# Mutating a minibinder against a Chloroflexota nucleotidyltransferase domain-containing protein

Target sequence: MHKDLRRHKLEEREVKLLLERMAGVLREIPGLIAAVLYGSVAEGLPFRDVDVALVVDRRVHPPDRDWELVNRVADRLEAGIPFPPDVHVVNDAPVALRYNVTKGKPFLVRDREAWYAFMERAWDMYFDFAPFARRYLEEMAGER

Starting binder: MTVTELSKKVLRLFAEFQLTDDDDKEEKDKIIAQMKETLEQYKEKGALSQEFINLYIRAERAR

Folding the sequences together gives this model.
């Protein structure tokens, strides 16, 4: 009837158990380079949704079929964890989202070098833009 | 090493830390020490951003 709008908070041990459970749920899905818990739950903050990012092997998962993969992963996670999942394929996501994902907690990594390359690229792109944008926003906020 | 090489090294060390078995405390400690040494070299270049320092802090809290 209704989505669960309550905020949850997990202790460190509960986050570890969540990560292990999600790794088990996604173990059989082919073509995942990495799966990453990010957002509020990864930061130890109250949350409504469990944000899950997928870095995928594009030889297995072409971009025009991402919606099928996202639906399949979301269905598996809904059956396997007690919180609503929010799933994104992030290979071509905006810079800020990719950077935020790299600050999360990887719970399934099948190709370490590809994961490192994703992180390095996201941080390279973030630092090309972020100092200017952050300073500009801080100057605007200070005027208020 | 260049600033670019130092920043990539910090990031890879953090990624390796996150993928190191929780029970392998010796390897985690080794990685944290390497992160600290790398950040000291980075600081000497005068370009160190807080985001790389935050990776070190996260690793320290999590070991």
């Amino acid at each position: 009837m209704h989505k669960d709008l309550r905020r949850h908070k997990l202790e460190e041990r509960e986050v570890k158990l969540l990560l292990e459970r999600m790794a088990g749920v996604l173990r059989e899905i082919p073509g995942l380079i990495a799966a990453v818990l990010y957002g509020s739950v990864a930061e130890g903050l109250p949350f409504r949704d469990v944000d899950v990012a997928l870095v995928v092997d594009r030889r297995v998962h072409p971009p025009d079929r991402d919606w099928e993969l996202v639906n399949r992963v979301a269905d598996r996670l809904e059956a396997g964890i007690p919180f609503p999942p929010d799933v994104h394929v992030v290979n071509d996501a905006p810079v800020a989202l990719r950077y935020n994902v790299t600050k999360g907690k990887p719970f399934l990594v099948r190709d370490r070098e590809a994961w490192y390359a994703f992180m390095e690229r996201a941080w390279d792109m973030y630092f090309d833009f972020a100092p200017f944008a952050r300073r500009y926003l801080e100057e605007m906020a200070g005027e208020r | 090493m260049t600033v670019t090489e130092l920043s990539k090294k910090v990031l890879r060390l953090f990624a390796e830390f996150q993928l190191t078995d929780d029970d392998d405390k010796e390897e985690k400690d080794k990685i944290i020490a390497q992160m600290k040494e790398t950040l000291e070299q980075y600081k000497e270049k005068g370009a160190l951003s807080q985001e790389f320092i935050n990776l070190y802090i996260r690793a320290e809290r999590a070991r």

All structures and binding effects here are predicted by computation, not measured in a laboratory.

## Round 1: F52G + R58Q

In the binder's third helix, F52 rests against target W123 and F127, and R58 hydrogen-bonds to the backbone of target K103. Would you regret ordering F52G + R58Q?

Probably; predicted binding gets far worse. The binder repositions, G52 makes no lasting contact, and Q58 only grazes K103. Losing the aromatic ring, arginine's reach, or both could be responsible.

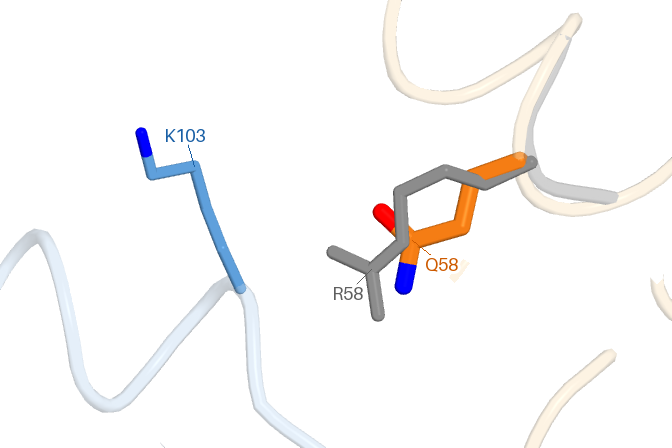
R58Q near target K103, with the old binder overlaid on the new pose, the old side chain gray, the new one orange and target residues blue. Here and below, any dashes link polar atoms that lie close in one sampled model; a bond that most other predictions lack is treated as absent in the text.

## Round 2: L11Y

L11, in the binder's first helix, nestles against target M119, E120 and W123. Is it fair to claim that L11Y binds better than the parent sequence?

No; it is predicted to bind far worse. Y11 hydrogen-bonds to target Y99 and keeps W123, but leaves M119 and E120 as the binder moves. The larger, more polar side chain probably fits leucine's space poorly.

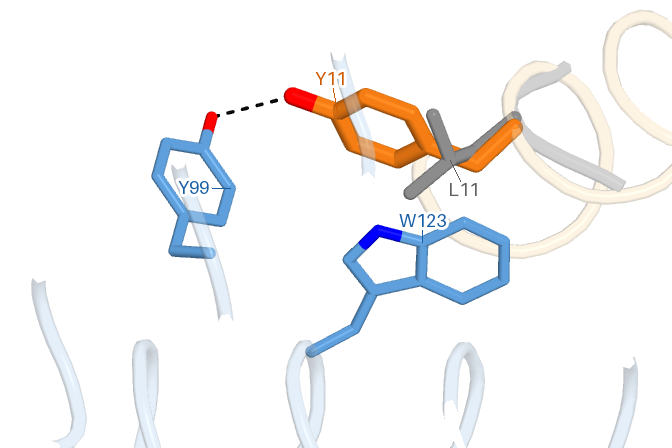
L11Y with target Y99 and W123, the old binder overlaid on the new pose.

## Round 3: R12Q + L55I

Binder R12 forms salt bridges with target E113 and E120 and leans on Y116, while binder L55 touches target W123. Is R12Q + L55I bad news for binding?

Yes, predicted binding suffers. I55 still meets W123, but Q12 only brushes Y116. The binder shifts, and its D22 loses a salt bridge to target K16. Removing arginine's charge is a plausible cause, though the mutations are not separated.

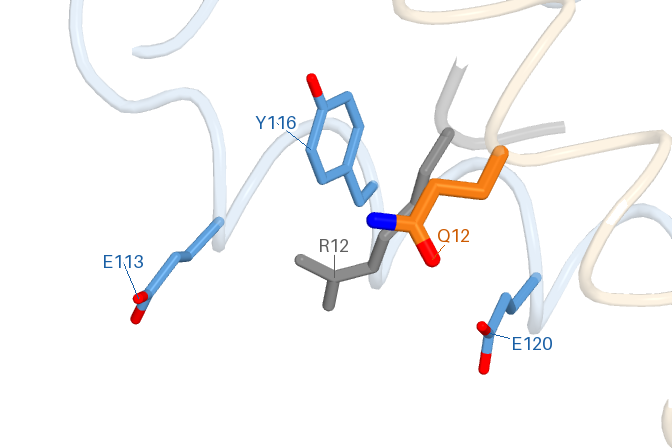
R12Q with target E113, Y116 and E120.

## Round 4: L11T

Binder L11 lies against target M119, E120 and W123. Is this binder improved by L11T?

It appears not; predicted binding worsens sharply. No reliable arrangement of the complex emerges, so new contacts cannot be read. Threonine is shorter and more polar, and probably covers this greasy patch poorly.

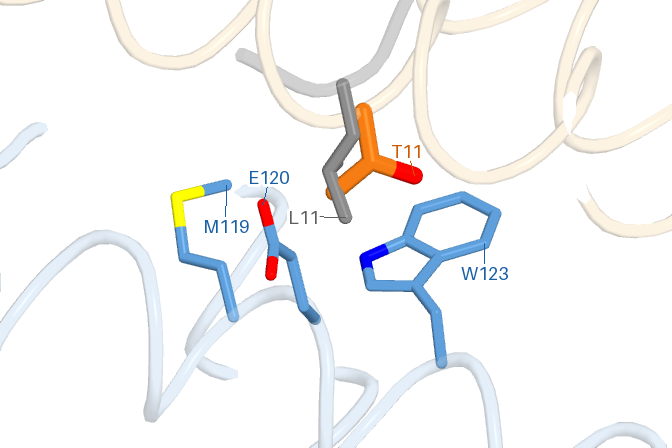
L11T with target M119, E120 and W123.

## Round 5: L11H + E51Y

Binder L11 and third-helix E51 both touch target W123, with L11 also reaching M119 and E120, and E51 reaching F127. What happens to binding with L11H + E51Y?

It is predicted to fall steeply, and the binder cannot be placed with confidence. Polar histidine may be another poor substitute for leucine, but the bulky tyrosine could also contribute.

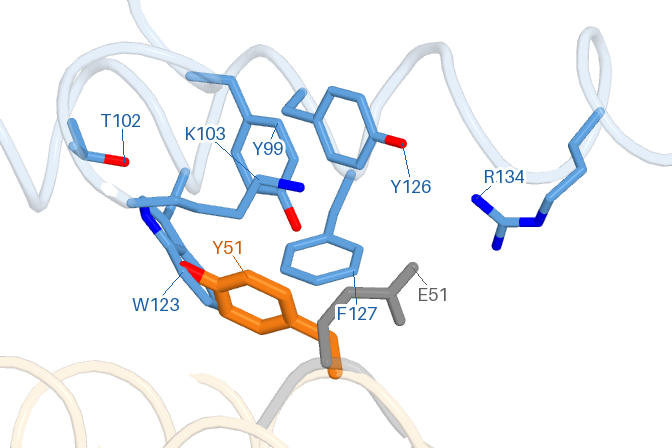
E51Y overlaid on the earlier design's pose, with target residues including Y99, W123 and F127.

## Round 6: E51M

Binder E51 lies along the rings of target W123 and F127. Is E51M beneficial, detrimental or neutral?

Detrimental, by prediction. M51 touches target Y99, W123 and Y126, but the binder moves and the backbone of its L19 loses a hydrogen bond to target R112. A nonpolar side chain seems suited to these rings, yet apparently does not repay what is lost.

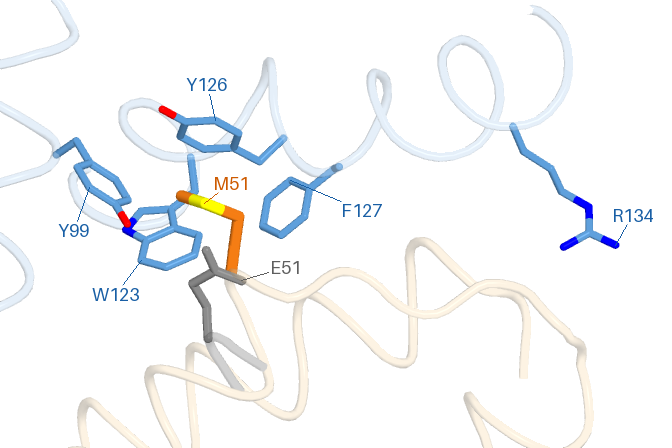
E51M with target Y99, W123, Y126, F127 and R134.

## Round 7: E51L

The parent sequence still has E51 beside target W123 and F127. Is E51L an order you would regret?

Probably; modelled binding gets worse. L51 touches only target Y126. The binder resettles, losing the bonds from its L19 to target R112 and its D22 to target K16. As with methionine, replacing glutamate seems to disturb the fit well beyond this position.

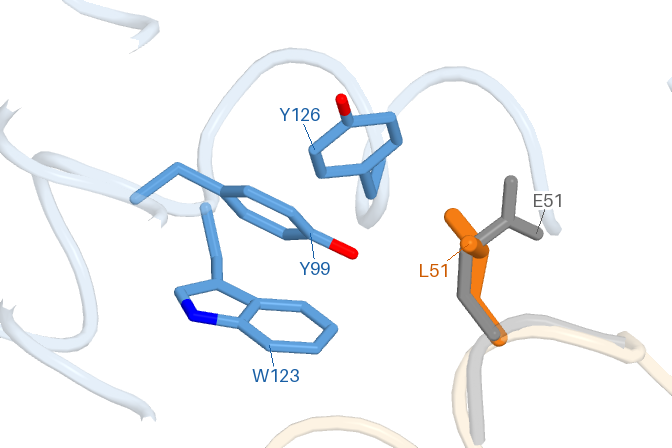
E51L with target Y99, W123 and Y126, the old binder overlaid on the new pose.

## Round 8: Y42F + R61K

Neither Y42 in the binder's second helix nor R61 in its third keeps hold of the target. Would you agree that Y42F + R61K binds better than the parent sequence?

Agreed, it is predicted to bind better, and it becomes the new parent sequence. F42 and K61 make no lasting target contact either, so the interface does not explain the gain, and neither mutation can be credited alone.

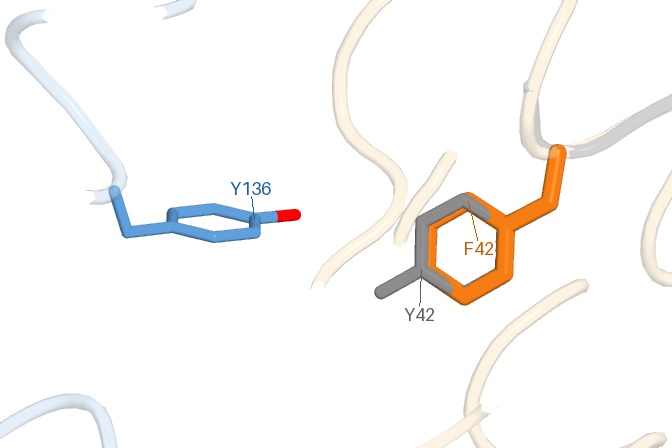
Y42F with target Y136, the old binder overlaid on the new pose.

## Round 9: R12P

Binder R12 pairs with target E113 and E120 and rests on Y116. Does R12P spell trouble for binding?

Yes, predicted binding suffers badly, and no trustworthy placement is found. Proline removes the positive charge and cannot donate a backbone hydrogen bond, so it probably also distorts the first helix.

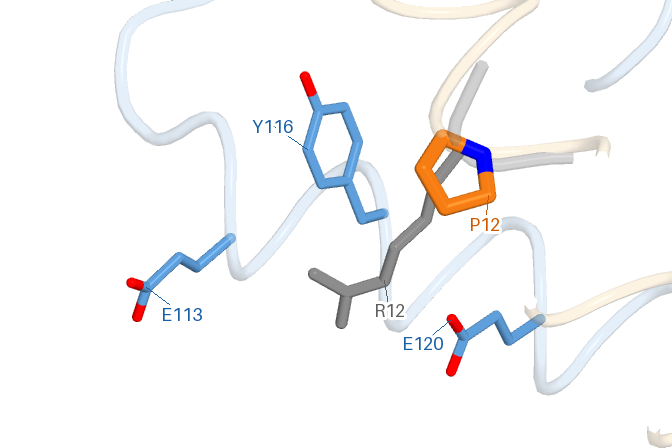
R12P with target E113, Y116 and E120.

## Round 10: A47Y + E51K

A47, in a binder loop, has no regular target partner, while binder E51 borders target W123 and F127. Does A47Y + E51K improve this binder?

It appears not; predicted binding is far weaker. In a shifted pose, Y47 reaches target P131 and R135, and K51 touches W123 and Y126. Reversing the charge at position 51 may be costly, but this pair alone cannot show that.

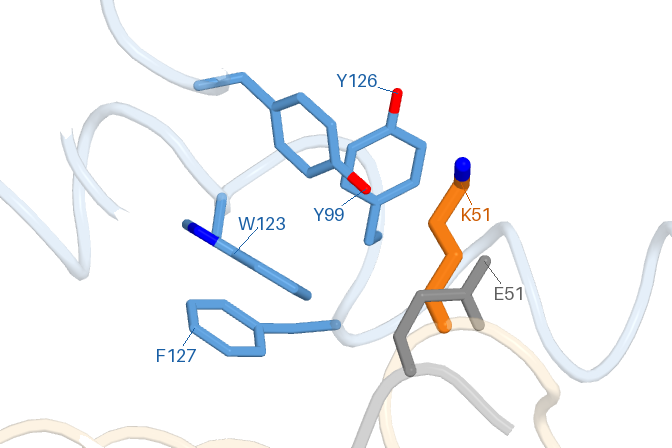
E51K with target Y99, W123, Y126 and F127.

## Round 11: A47Y

Binder A47 again starts without a lasting target contact. What happens to binding with A47Y alone?

It is predicted to stay about level, and the parent sequence is retained. Y47 finds no stable partner, although binder S49 now touches target F127 and binder E51 hydrogen-bonds to target Y99. This suggests that the previous round's loss comes from E51K, alone or in combination.

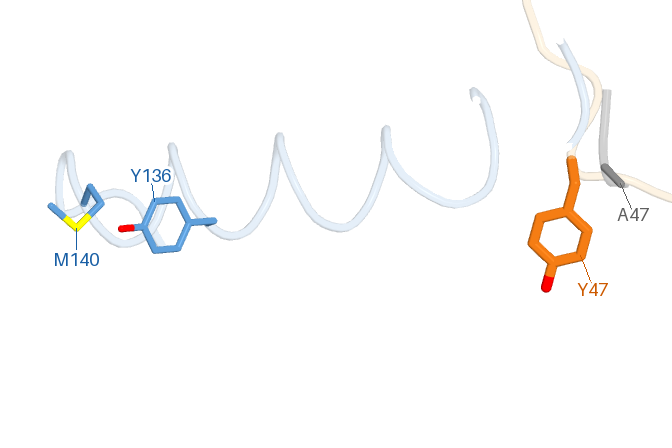
A47Y with target Y136 and M140.

## Round 12: L11T

With Y42F + R61K in place, binder L11 still meets target M119, E120 and W123. Which label fits L11T now: beneficial, detrimental or neutral?

Strongly detrimental, according to the prediction. This time the binder can be placed, and T11 touches the same residues. Having the same neighbors is apparently not enough, since threonine offers them less nonpolar surface.

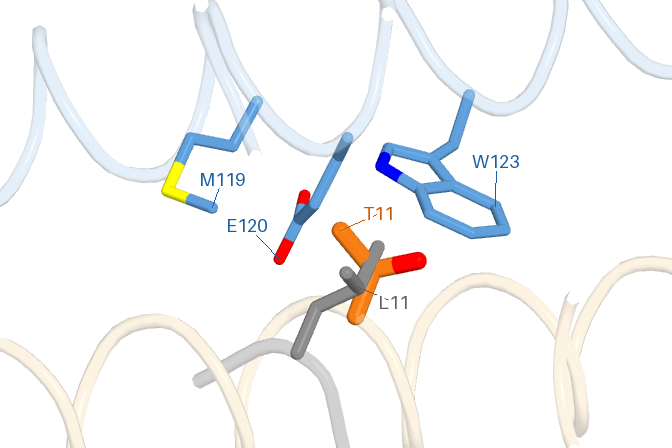
L11T with target M119, E120 and W123.

## Round 13: L55F

Binder L55 sits against target W123. Would ordering L55F be cause for regret?

Probably; predicted binding declines. F55 lies against target K103 instead, and the binder shifts. Its K8 gains a salt bridge to target D124, while its R12 loses the one to target E113. The ring may be too bulky for leucine's place.

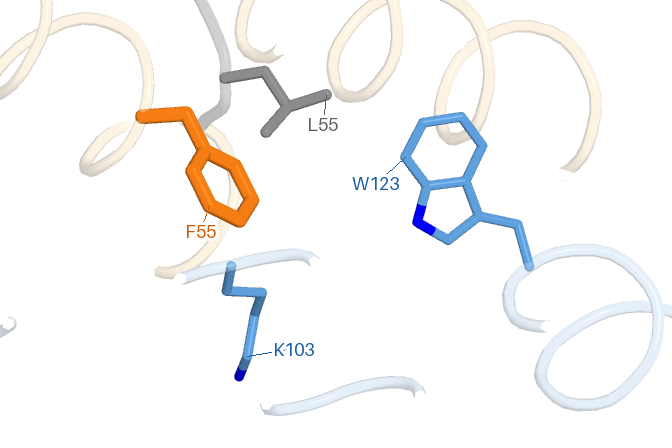
L55F with target K103 and W123.

## Round 14: T4I

T4, near the start of the binder's first helix, makes no persistent target contact. Someone claims that T4I binds better than the parent sequence. Do you agree?

Yes, it is predicted to bind better, and T4I is carried forward. I4 rests on target F127, as does binder S7 after a change of pose. Binder K8 pairs with target D124, and binder R12 lets go of target E113. L55F produces the same rearrangement without a gain, so the likelier benefit is nonpolar isoleucine covering the F127 ring.

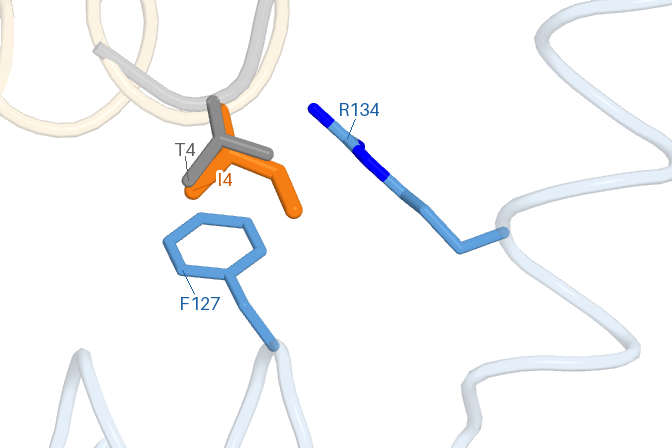
T4I with target F127 and R134, the old binder overlaid on the new pose.

## Round 15: R12L + Q18F

Binder R12 now pairs with target E120 and touches W123. Binder Q18, further along the first helix, hydrogen-bonds to the backbone of target G104 and touches P106. Is R12L + Q18F bad news for binding?

Yes, computed binding weakens. L12 meets target Y116 and W123, and F18 meets K105 and P106. Neither side chain can make its predecessor's polar bond, and the added nonpolar contact apparently fails to compensate. Either mutation could be at fault.

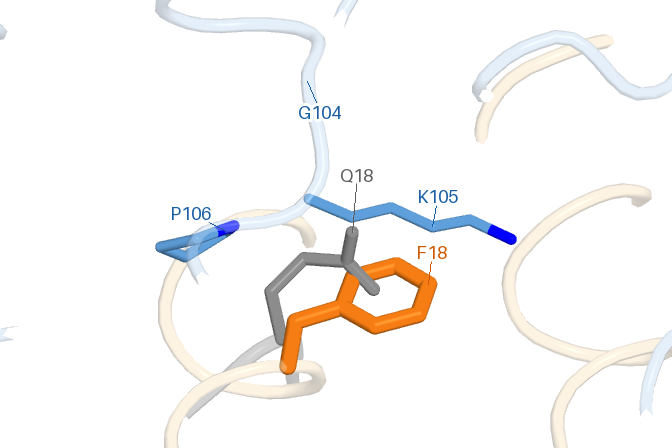
Q18F with target G104, K105 and P106.

## Round 16: V3Q

V3, at the beginning of the binder's first helix, has no consistent target partner. Is this binder improved by V3Q?

It appears not; predicted binding worsens. Q3 does not engage the target either, so the contacts leave the loss unexplained.

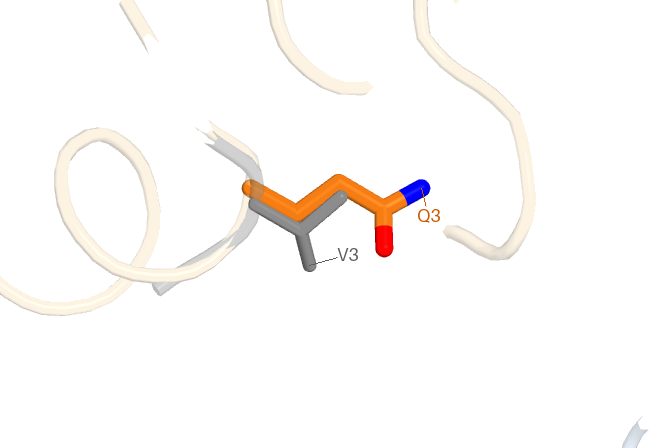
V3Q, with the old binder overlaid on the new pose and no target residue close enough to draw.

## What this target wants from a binder

The best design carries T4I + Y42F + R61K. It is predicted to bind far better than the starting binder, with a confidently modelled interface.

Final sequence: MTVIELSKKVLRLFAEFQLTDDDDKEEKDKIIAQMKETLEQFKEKGALSQEFINLYIRAEKAR

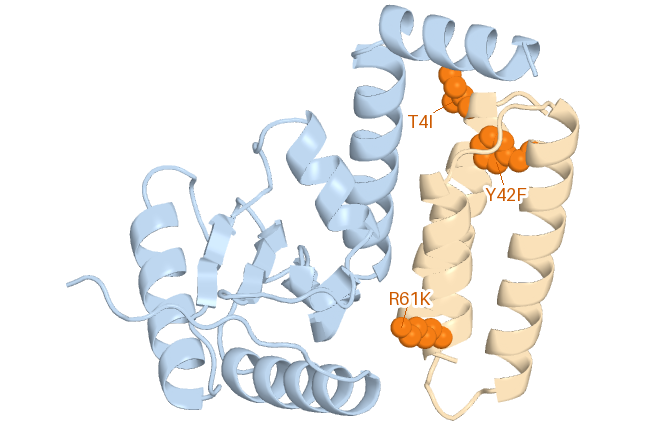
The final complex, with the target pale blue, the binder pale orange and the side chains that differ from the start as orange spheres.

The predictions favor a first helix that covers the target's nonpolar patch around M119, W123 and F127. Leucine is preferred at binder position 11, where it finally touches target Y99, K103, W123 and F127, and isoleucine at position 4 extends the cover over F127. Binder A15 and L19 continue this face toward target M119 and Y116.

Polar partners surround that patch. In the final model, binder K8 and R12 pair with target D124 and E120, and binder D22 with target K16. Binder Q18 bonds to the backbone of target G104, and binder R58 to that of target A42 and K103. Binder E51 bonds to target Y99 and K103, which may explain why glutamate outperforms methionine and leucine there. The predictions also favor keeping L55 and the F42 and K61 pair, while F52 is tested only together with R58.

They argue against polar or oversized side chains at binder position 11, proline at 12, phenylalanine at 55, glutamine at 3, and trading the polar bonds for extra nonpolar contact.